Side-chain changes in a minibinder against a bacterial HEPN domain

Our target was a bacterial HEPN domain-containing protein, with this sequence: MNEEAVSIWIRRAENDLKIGKDELGTEDPATDAVCFHMQQCVEKYLKAFLVFHGKEFPHSHDIALLVSLCPNIDPEFARLTEWGVDALTDYSVEEAKRAVELAEEVRGFVRKKLAQGGFALP

We started from this 85-residue helical minibinder: DSSRRDPEELQELLREYAEFMARPDKDYSDHADNILYRSRFMDPDGLIRFLRVMARFYKRNNPDDEEIMRRLRELTRMLRRVERS

In silico complex, binder last:
Amino acid sequence: MNEEAVSIWIRRAENDLKIGKDELGTEDPATDAVCFHMQQCVEKYLKAFLVFHGKEFPHSHDIALLVSLCPNIDPEFARLTEWGVDALTDYSVEEAKRAVELAEEVRGFVRKKLAQGGFALP
Amino acid sequence: DSSRRDPEELQELLREYAEFMARPDKDYSDHADNILYRSRFMDPDGLIRFLRVMARFYKRNNPDDEEIMRRLRELTRMLRRVERS
Repeated sequence: MNEEAVSIWIRRAENDLKIGKDELGTEDPATDAVCFHMQQCVEKYLKAFLVFHGKEFPHSHDIALLVSLCPNIDPEFARLTEWGVDALTDYSVEEAKRAVELAEEVRGFVRKKLAQGGFALP
Repeated sequence: DSSRRDPEELQELLREYAEFMARPDKDYSDHADNILYRSRFMDPDGLIRFLRVMARFYKRNNPDDEEIMRRLRELTRMLRRVERS
């Protein structure tokens, strides 16, 4: 386990979450940018989980690949497909709100699993 | 083609932005990777919107760091030139 690497991915994911939430709260949000940042937040939390468990992954923006690797570590990660992680690609204000909600659900889920595995969350 | 110089200048600015954001004291290197990746597939208008969102975020979190804002303005200006061509 490399706590520094895990912390870096979490910090990066938190930046994406903040960027998207801040933009969604503006008068005329760039909803495609919000959805992109929420997708990045989810991707980086999955990378943090994989790094915590010593799993390698290619340098990739392929969320489906990252999701496919996690259930071998913890079968509950199969639920990510049920949550519709790939739905983070829409442009409407309502789709951007859903993207923020999904990113926050993945954030809470991964943070819980990291804590259960002994990682000291910031 | 006379527009070839602008695409090369944009790629250099993107590279310089990526190097600046990869500095250890800023830890935003993943944003630089995303910009470089998406610049190959995203139209200039989409990249301008993405940069505007990033500019608001960096200004809020780095209010006294004028270098970040200068680099973001340069990228935006170049993207607008590419969009016109």

The site was largely helical. On the target, Ile19, Ala33 and Phe36 offered nonpolar surface, with His37 and His61 nearby. Around them lay the basic Arg11, Arg12 and Lys44 and the acidic Asp16, Asp22, Glu23 and Asp32. The binder met this surface with its second and third helices and the loop leading into the second.

All the structures and binding effects here were computed, and none was measured. Each mutant was made from, and compared with, the best design up to that point, which we'll call the parent.

We began with R38A, in the binder's second helix, where Arg38 lay against the target's Phe36. The mutant was annotated as affinity-enhancing in the prediction and became the parent. Ala38 still met Phe36, and the binder's Tyr37 and Met42 now reached that ring too. The binder's Asn34 traded hydrogen bonds to the target's Gln40 and His61 for one to Asp16. Removing a long, charged side chain probably let the binder settle more closely around the ring.

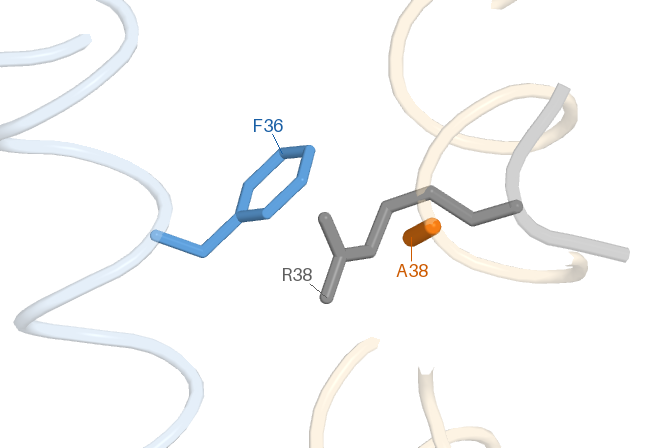
R38A beside the target's Phe36, with the old side chain gray, the new one orange and target residues blue. Dashes in these pictures mark polar contacts in a single prediction; the discussion ignores those that don't recur across predictions.

R49Y was in the third helix, where Arg49 touched the target's Ala30 and formed a salt bridge with its Asp32. For this mutant, we expected binding to be far weaker than the parent's. The model could not place it reliably on the target. Tyrosine has no positive charge to offer the aspartate, which was the likely problem.

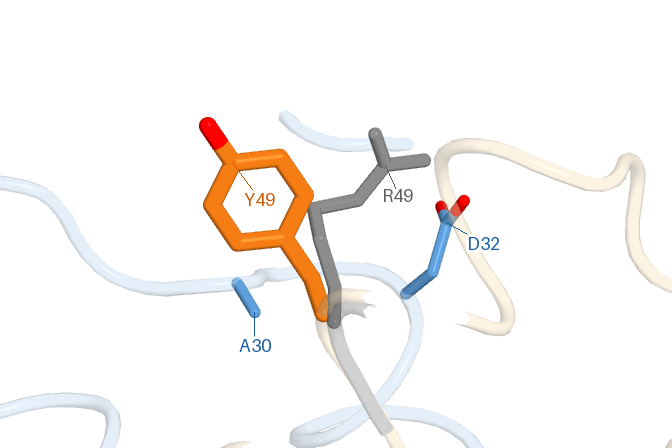
R49Y with the target's Ala30 and Asp32.

Farther along that helix came F57L, at a ring that rested on the target's Lys18 and Ile19. Predicted affinity following this change turned out lower, and the binding arrangement became uncertain. Leucine is hydrophobic too, but it presumably could not cover that surface as a broad, flat ring did.

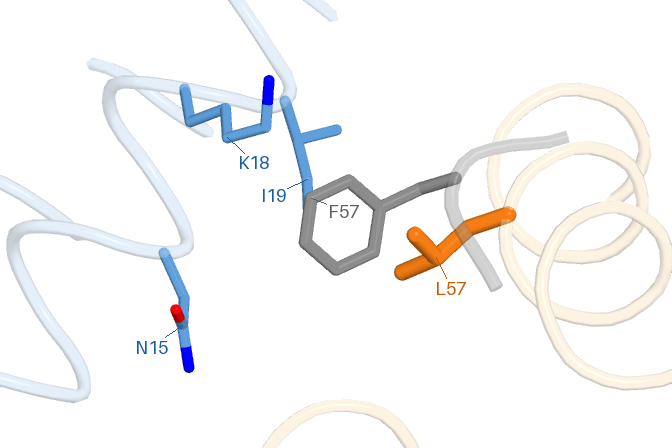
F57L with the target's Asn15, Lys18 and Ile19.

D27L/D30K replaced two acidic binder residues. Asp27, in the loop, paired with the target's Arg11. Asp30, in the second helix, lay against the target's Arg12 and paired with Lys44, though it also sat near the like-charged Asp16. Our model estimated that these changes greatly diminished binding, and it found no dependable pose. A lysine facing Arg12 and Lys44 could well have been repelled, but the pair did not separate the two effects.

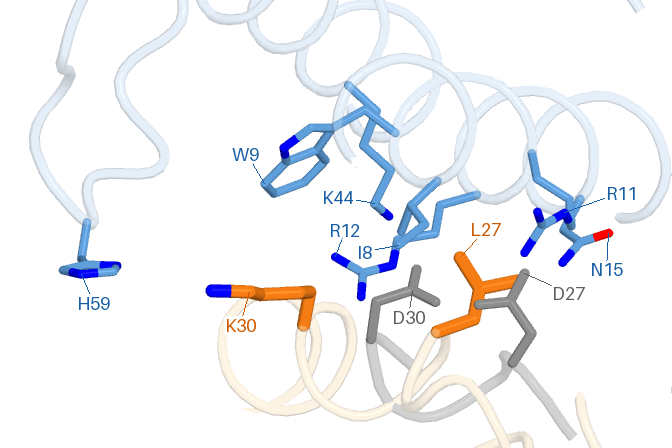
D27L/D30K with target residues including Arg11, Arg12 and Lys44.

Then came Y37I/V53F. Tyr37, in the second helix, touched the target's Phe36 and His61, while Val53, in the third, touched its Glu23 and Ala33. By prediction, this mutant should have bound about as well as the parent, which we kept. Ile37 preserved the tyrosine's contacts, and Phe53 additionally reached the target's Ile19, Ala30 and His37. Meanwhile the binder's Arg49 lost touch with Ala30, and its Phe57 with Lys18. Gains and losses may simply have cancelled.

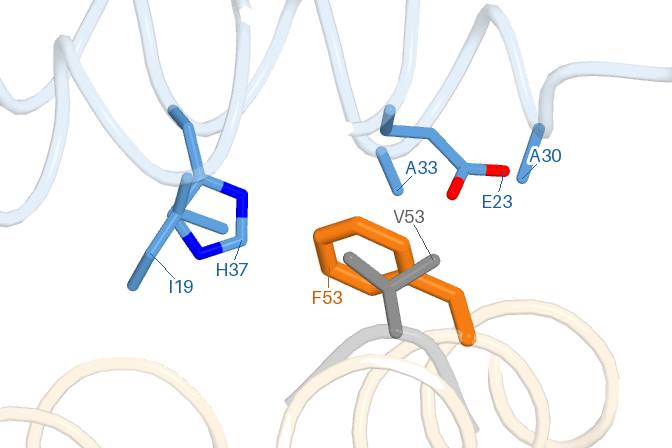
V53F among the target's Ile19, Glu23, Ala30, Ala33 and His37.

D27Y changed only the loop aspartate that paired with the target's Arg11. Seemingly, its computed affinity was about the same as the parent's, and it was not carried forward. Tyr27 made no lasting contact with the target, so that salt bridge appeared dispensable. In hindsight, this pointed toward D30K as the more damaging half of D27L/D30K, although leucine was never tested alone.

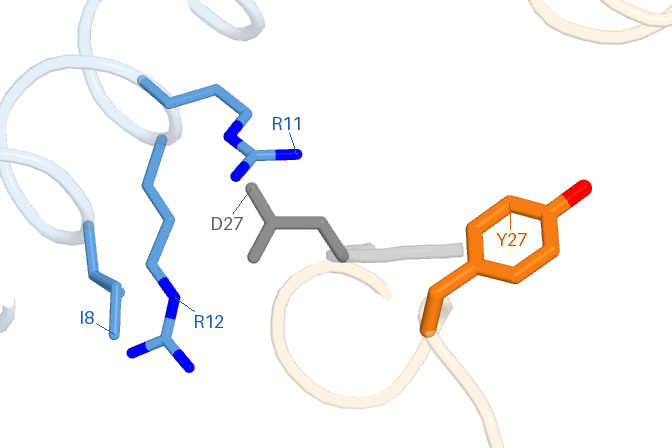
D27Y near the target's Ile8, Arg11 and Arg12.

In D33E/R49P, the binder's Asp33, in the second helix, had hydrogen-bonded to the target's His61, and Arg49 had met Ala30 and Asp32. The prediction marked this mutant as strongly affinity-lowering, with no trustworthy pose. Proline removed the positive charge and tends to disrupt a helix, either of which could explain the result. The longer acid at position 33 could not be judged separately.

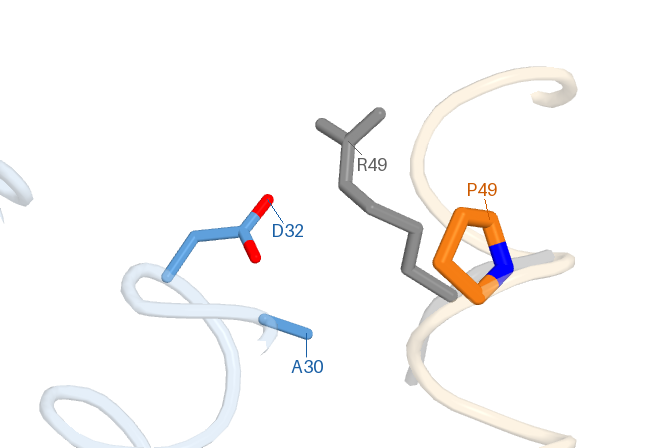
R49P with the target's Ala30 and Asp32.

N34F/Y37T altered neighboring turns of the second helix. Asn34 hydrogen-bonded to the target's Asp16, Tyr37 touched its His61, and both lay against Phe36. Here we expected weaker binding than the parent's. The binder adopted a different pose, with Phe34 against the target's Phe36 and Tyr91, and Thr37 without a steady partner. Losing the hydrogen bond and shortening residue 37 may both have loosened the original arrangement.

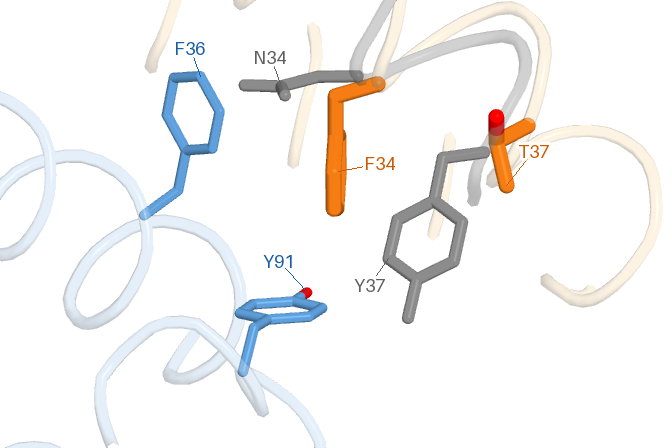
N34F/Y37T with the target's Phe36 and Tyr91, the old binder laid onto the new pose.

R49E/R56M changed two arginines of the third helix, which formed salt bridges with the target's Asp32 and Glu23, respectively. Modelled affinity turned out far lower, and no pose was convincing. Neither replacement could pair with an acid, and Glu49 would have brought a like charge toward Asp32. That suggested this helix needed positive charge, though Arg56's own share remained unknown.

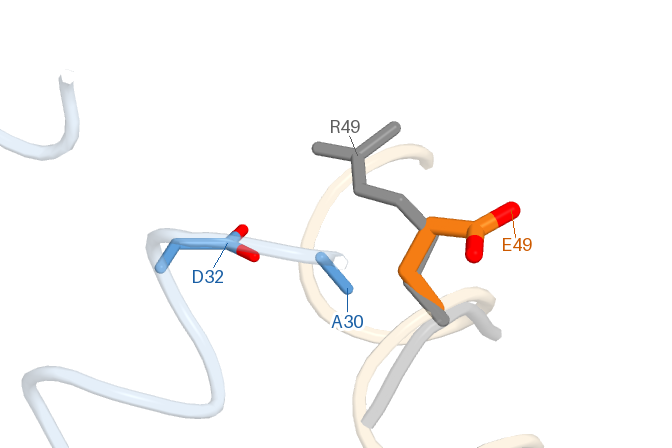
R49E with the target's Ala30 and Asp32.

With V53W we returned to the binder's valine beside the target's Glu23 and Ala33. Our model estimated that the change sharply diminished binding, and it could not settle on a complex. Phenylalanine had been accommodated here, alongside Y37I, so tryptophan's larger double ring probably exceeded the available room.

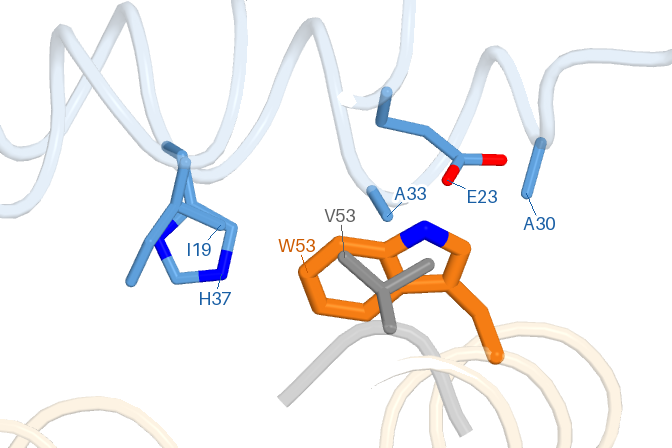
V53W among the target's Ile19, Glu23, Ala30, Ala33 and His37.

Y28F/F57L combined a change at the binder's loop residue Tyr28, which had no consistent target contact, with one at Phe57, which rested on the target's Lys18 and Ile19. According to the model, this mutant should have bound far less tightly than the parent. Its placement was unresolved. The drop exceeded that for F57L alone, hinting that the hydroxyl of Tyr28 mattered, but the parent's contacts did not explain why.

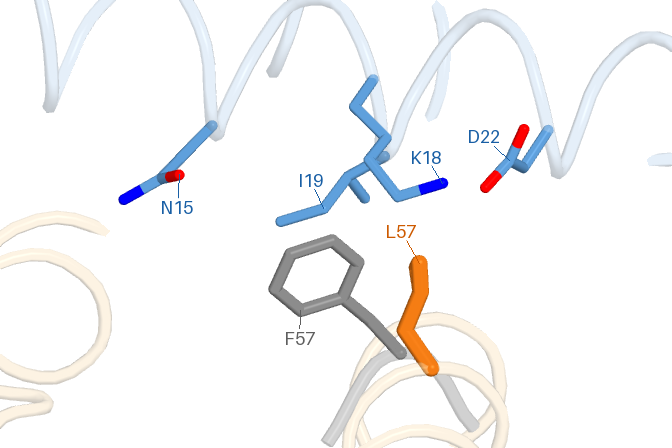
F57L with the target's Asn15, Lys18, Ile19 and Asp22.

Next was D33G/M42P. The binder's Asp33 hydrogen-bonded to the target's His61, and Met42, in the loop after the second helix, touched its Phe36. The mutant's predicted affinity appeared lower than the parent's. Gly33 only grazed His61, and Pro42 made no steady contact, although the binder's Ser29 gained a hydrogen bond to the target's Arg12. The lost interactions could have been responsible, as could the backbone effects of glycine and proline.

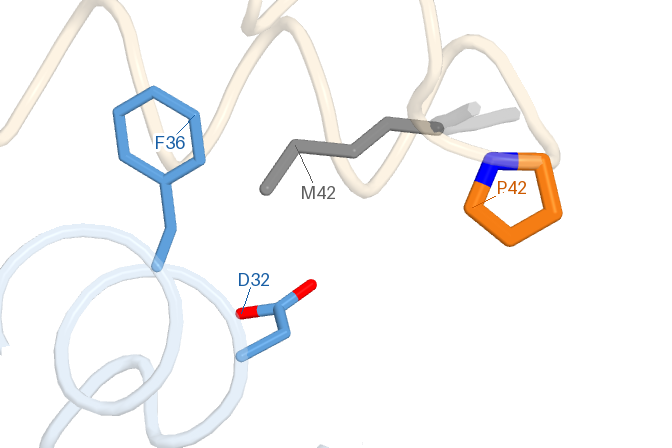
M42P near the target's Asp32 and Phe36.

D27N/R49Q put neutral amides in place of the binder residues that paired with the target's Arg11 and Asp32. It was annotated as affinity-lowering in the prediction, and its pose was in doubt. Since Asp27 had already proved replaceable by tyrosine, suspicion fell on position 49. Glutamine can donate hydrogen bonds, but it lacks arginine's charge.

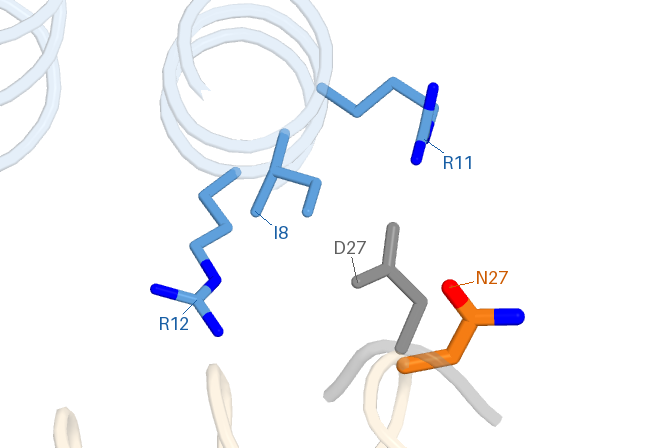
D27N near the target's Ile8, Arg11 and Arg12, with the mutant laid onto the parent's pose.

In H31Q/L79V, His31 of the second helix only brushed the target's Asn15 and Ile19, and Leu79 of the fourth had no steady target contact. We expected binding to be far stronger than the parent's, and this mutant became the new parent. Gln31 lightly touched the same residues plus the target's Asp16 and His37. Val79 made no steady contact either, and the binder's Phe57 lost touch with the target's Lys18. A flexible amide may have fitted this partly polar spot better than a ring, but such faint contacts did not explain so large a gain, and neither change was tested alone.

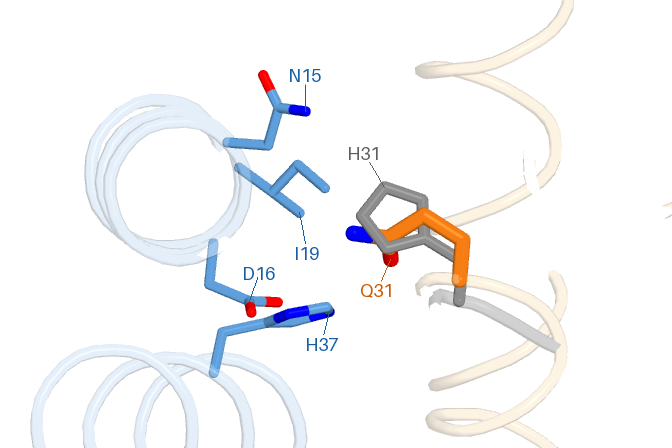
H31Q with the target's Asn15, Asp16, Ile19 and His37.

E9R/V53A followed. Glu9, in the first helix, had no regular partner on the target, while Val53 touched the target's Glu23 and Ala33. Computed affinity turned out higher, so both changes were carried into the next parent. Arg9 likewise found no partner, and Ala53 kept only the Glu23 contact. Elsewhere, the binder's Asp27 lay against the target's Arg11, formed a salt bridge with it, and made a backbone hydrogen bond to Asn15. A smaller residue 53 may have let the binder reseat, or the added positive charge may have suited the target's acids from a distance.

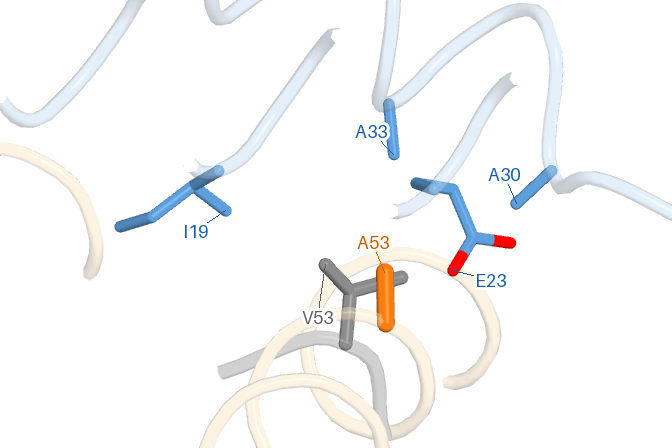
V53A with the target's Ile19, Glu23, Ala30 and Ala33.

D30S/E66T changed Asp30, which touched the target's Arg12 and paired with Lys44 near Asp16, and Glu66, a fourth-helix residue with no steady target contact. Our model estimated that the pair diminished binding. Ser30 still touched Arg12 and hydrogen-bonded to the target's Asn15, but the salt bridge was gone, and Thr66 gained no contact. The binder's Asp27 and Tyr28 also lost their contacts with Asn15. As with D30K, the result suggested that an acid here was worth having despite the nearby Asp16.

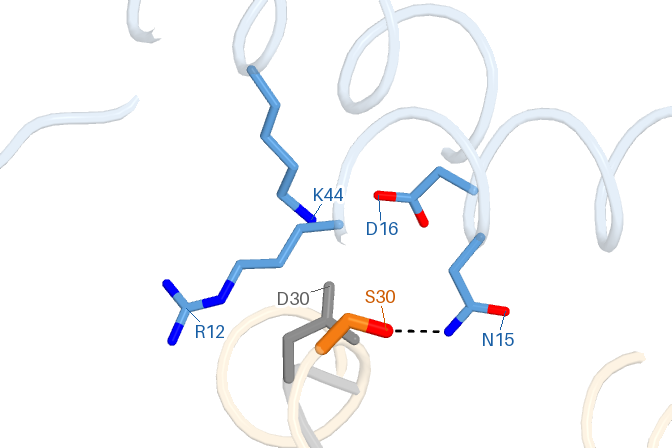
D30S with the target's Arg12, Asn15, Asp16 and Lys44.

G46T/F50T lay in the third helix, where Gly46 skimmed the target's Asp32 and Phe50 nestled against its Ala33, Phe36 and His37. By prediction, this mutant should have bound far less tightly than the parent. Thr46 touched Asp32 and hydrogen-bonded to it, but Thr50 reached only Phe36. The new hydrogen bond probably could not repay the loss of a large ring in the middle of the interface, though crowding at position 46 may have contributed.

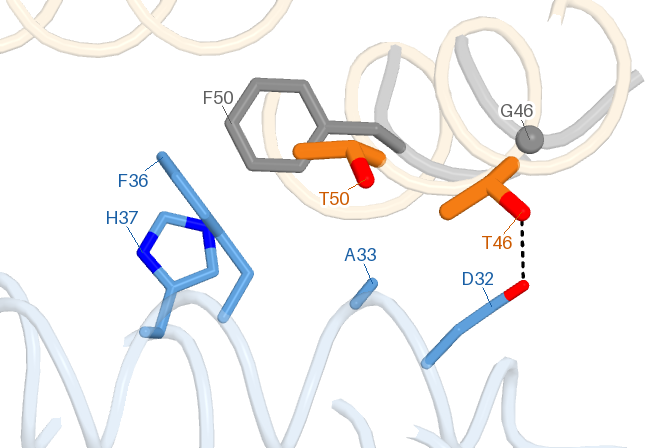
G46T/F50T with the target's Asp32, Ala33, Phe36 and His37.

The best design overall carried E9R/H31Q/R38A/V53A/L79V and was predicted to bind far better than the start. Its interface was modelled with confidence, and in it the binder's Gln31 hydrogen-bonded to the target's Asp16. Its sequence was: DSSRRDPERLQELLREYAEFMARPDKDYSDQADNILYASRFMDPDGLIRFLRAMARFYKRNNPDDEEIMRRLRELTRMVRRVERS

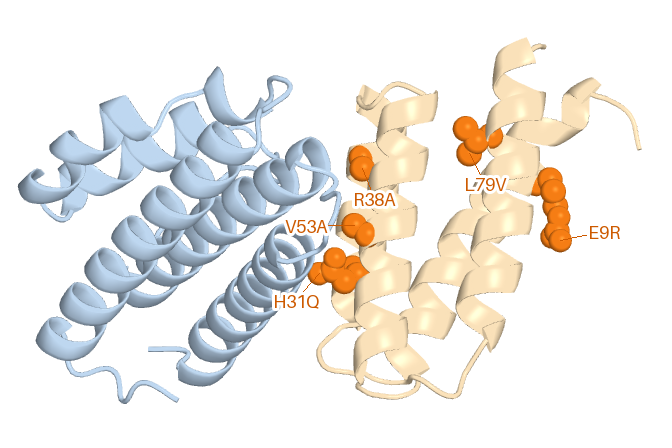
The final complex, with the target pale blue, the binder pale orange and the side chains that differ from the start as orange spheres.

So what did this target want? The predictions favored nonpolar cover for its Phe36, supplied by the binder's Tyr37, Phe41, Met42 and Phe50 along with a small alanine at 38. They also favored keeping the binder's Phe57 over the target's Lys18 and Ile19. Binder position 53 did well with alanine, and the amides Gln31 and Asn34 suited the target's Asp16, although those positions were improved or challenged only alongside other changes.

Around that center, the predictions favored complementary charge. The clearest case was the binder's Arg49 opposite the target's Asp32, since every mutant lacking it fared worse. The binder's Arg56 and Arg60 faced the target's Glu23 and Asp22, with less evidence for their individual importance. An acid at binder position 30 appeared to suit the target's Arg12 and Lys44, while position 27 was more forgiving. The things to avoid, by these predictions, were removing the charge at 49 or 30, shrinking the rings at 50 or 57, restoring arginine at 38, and forcing tryptophan into 53.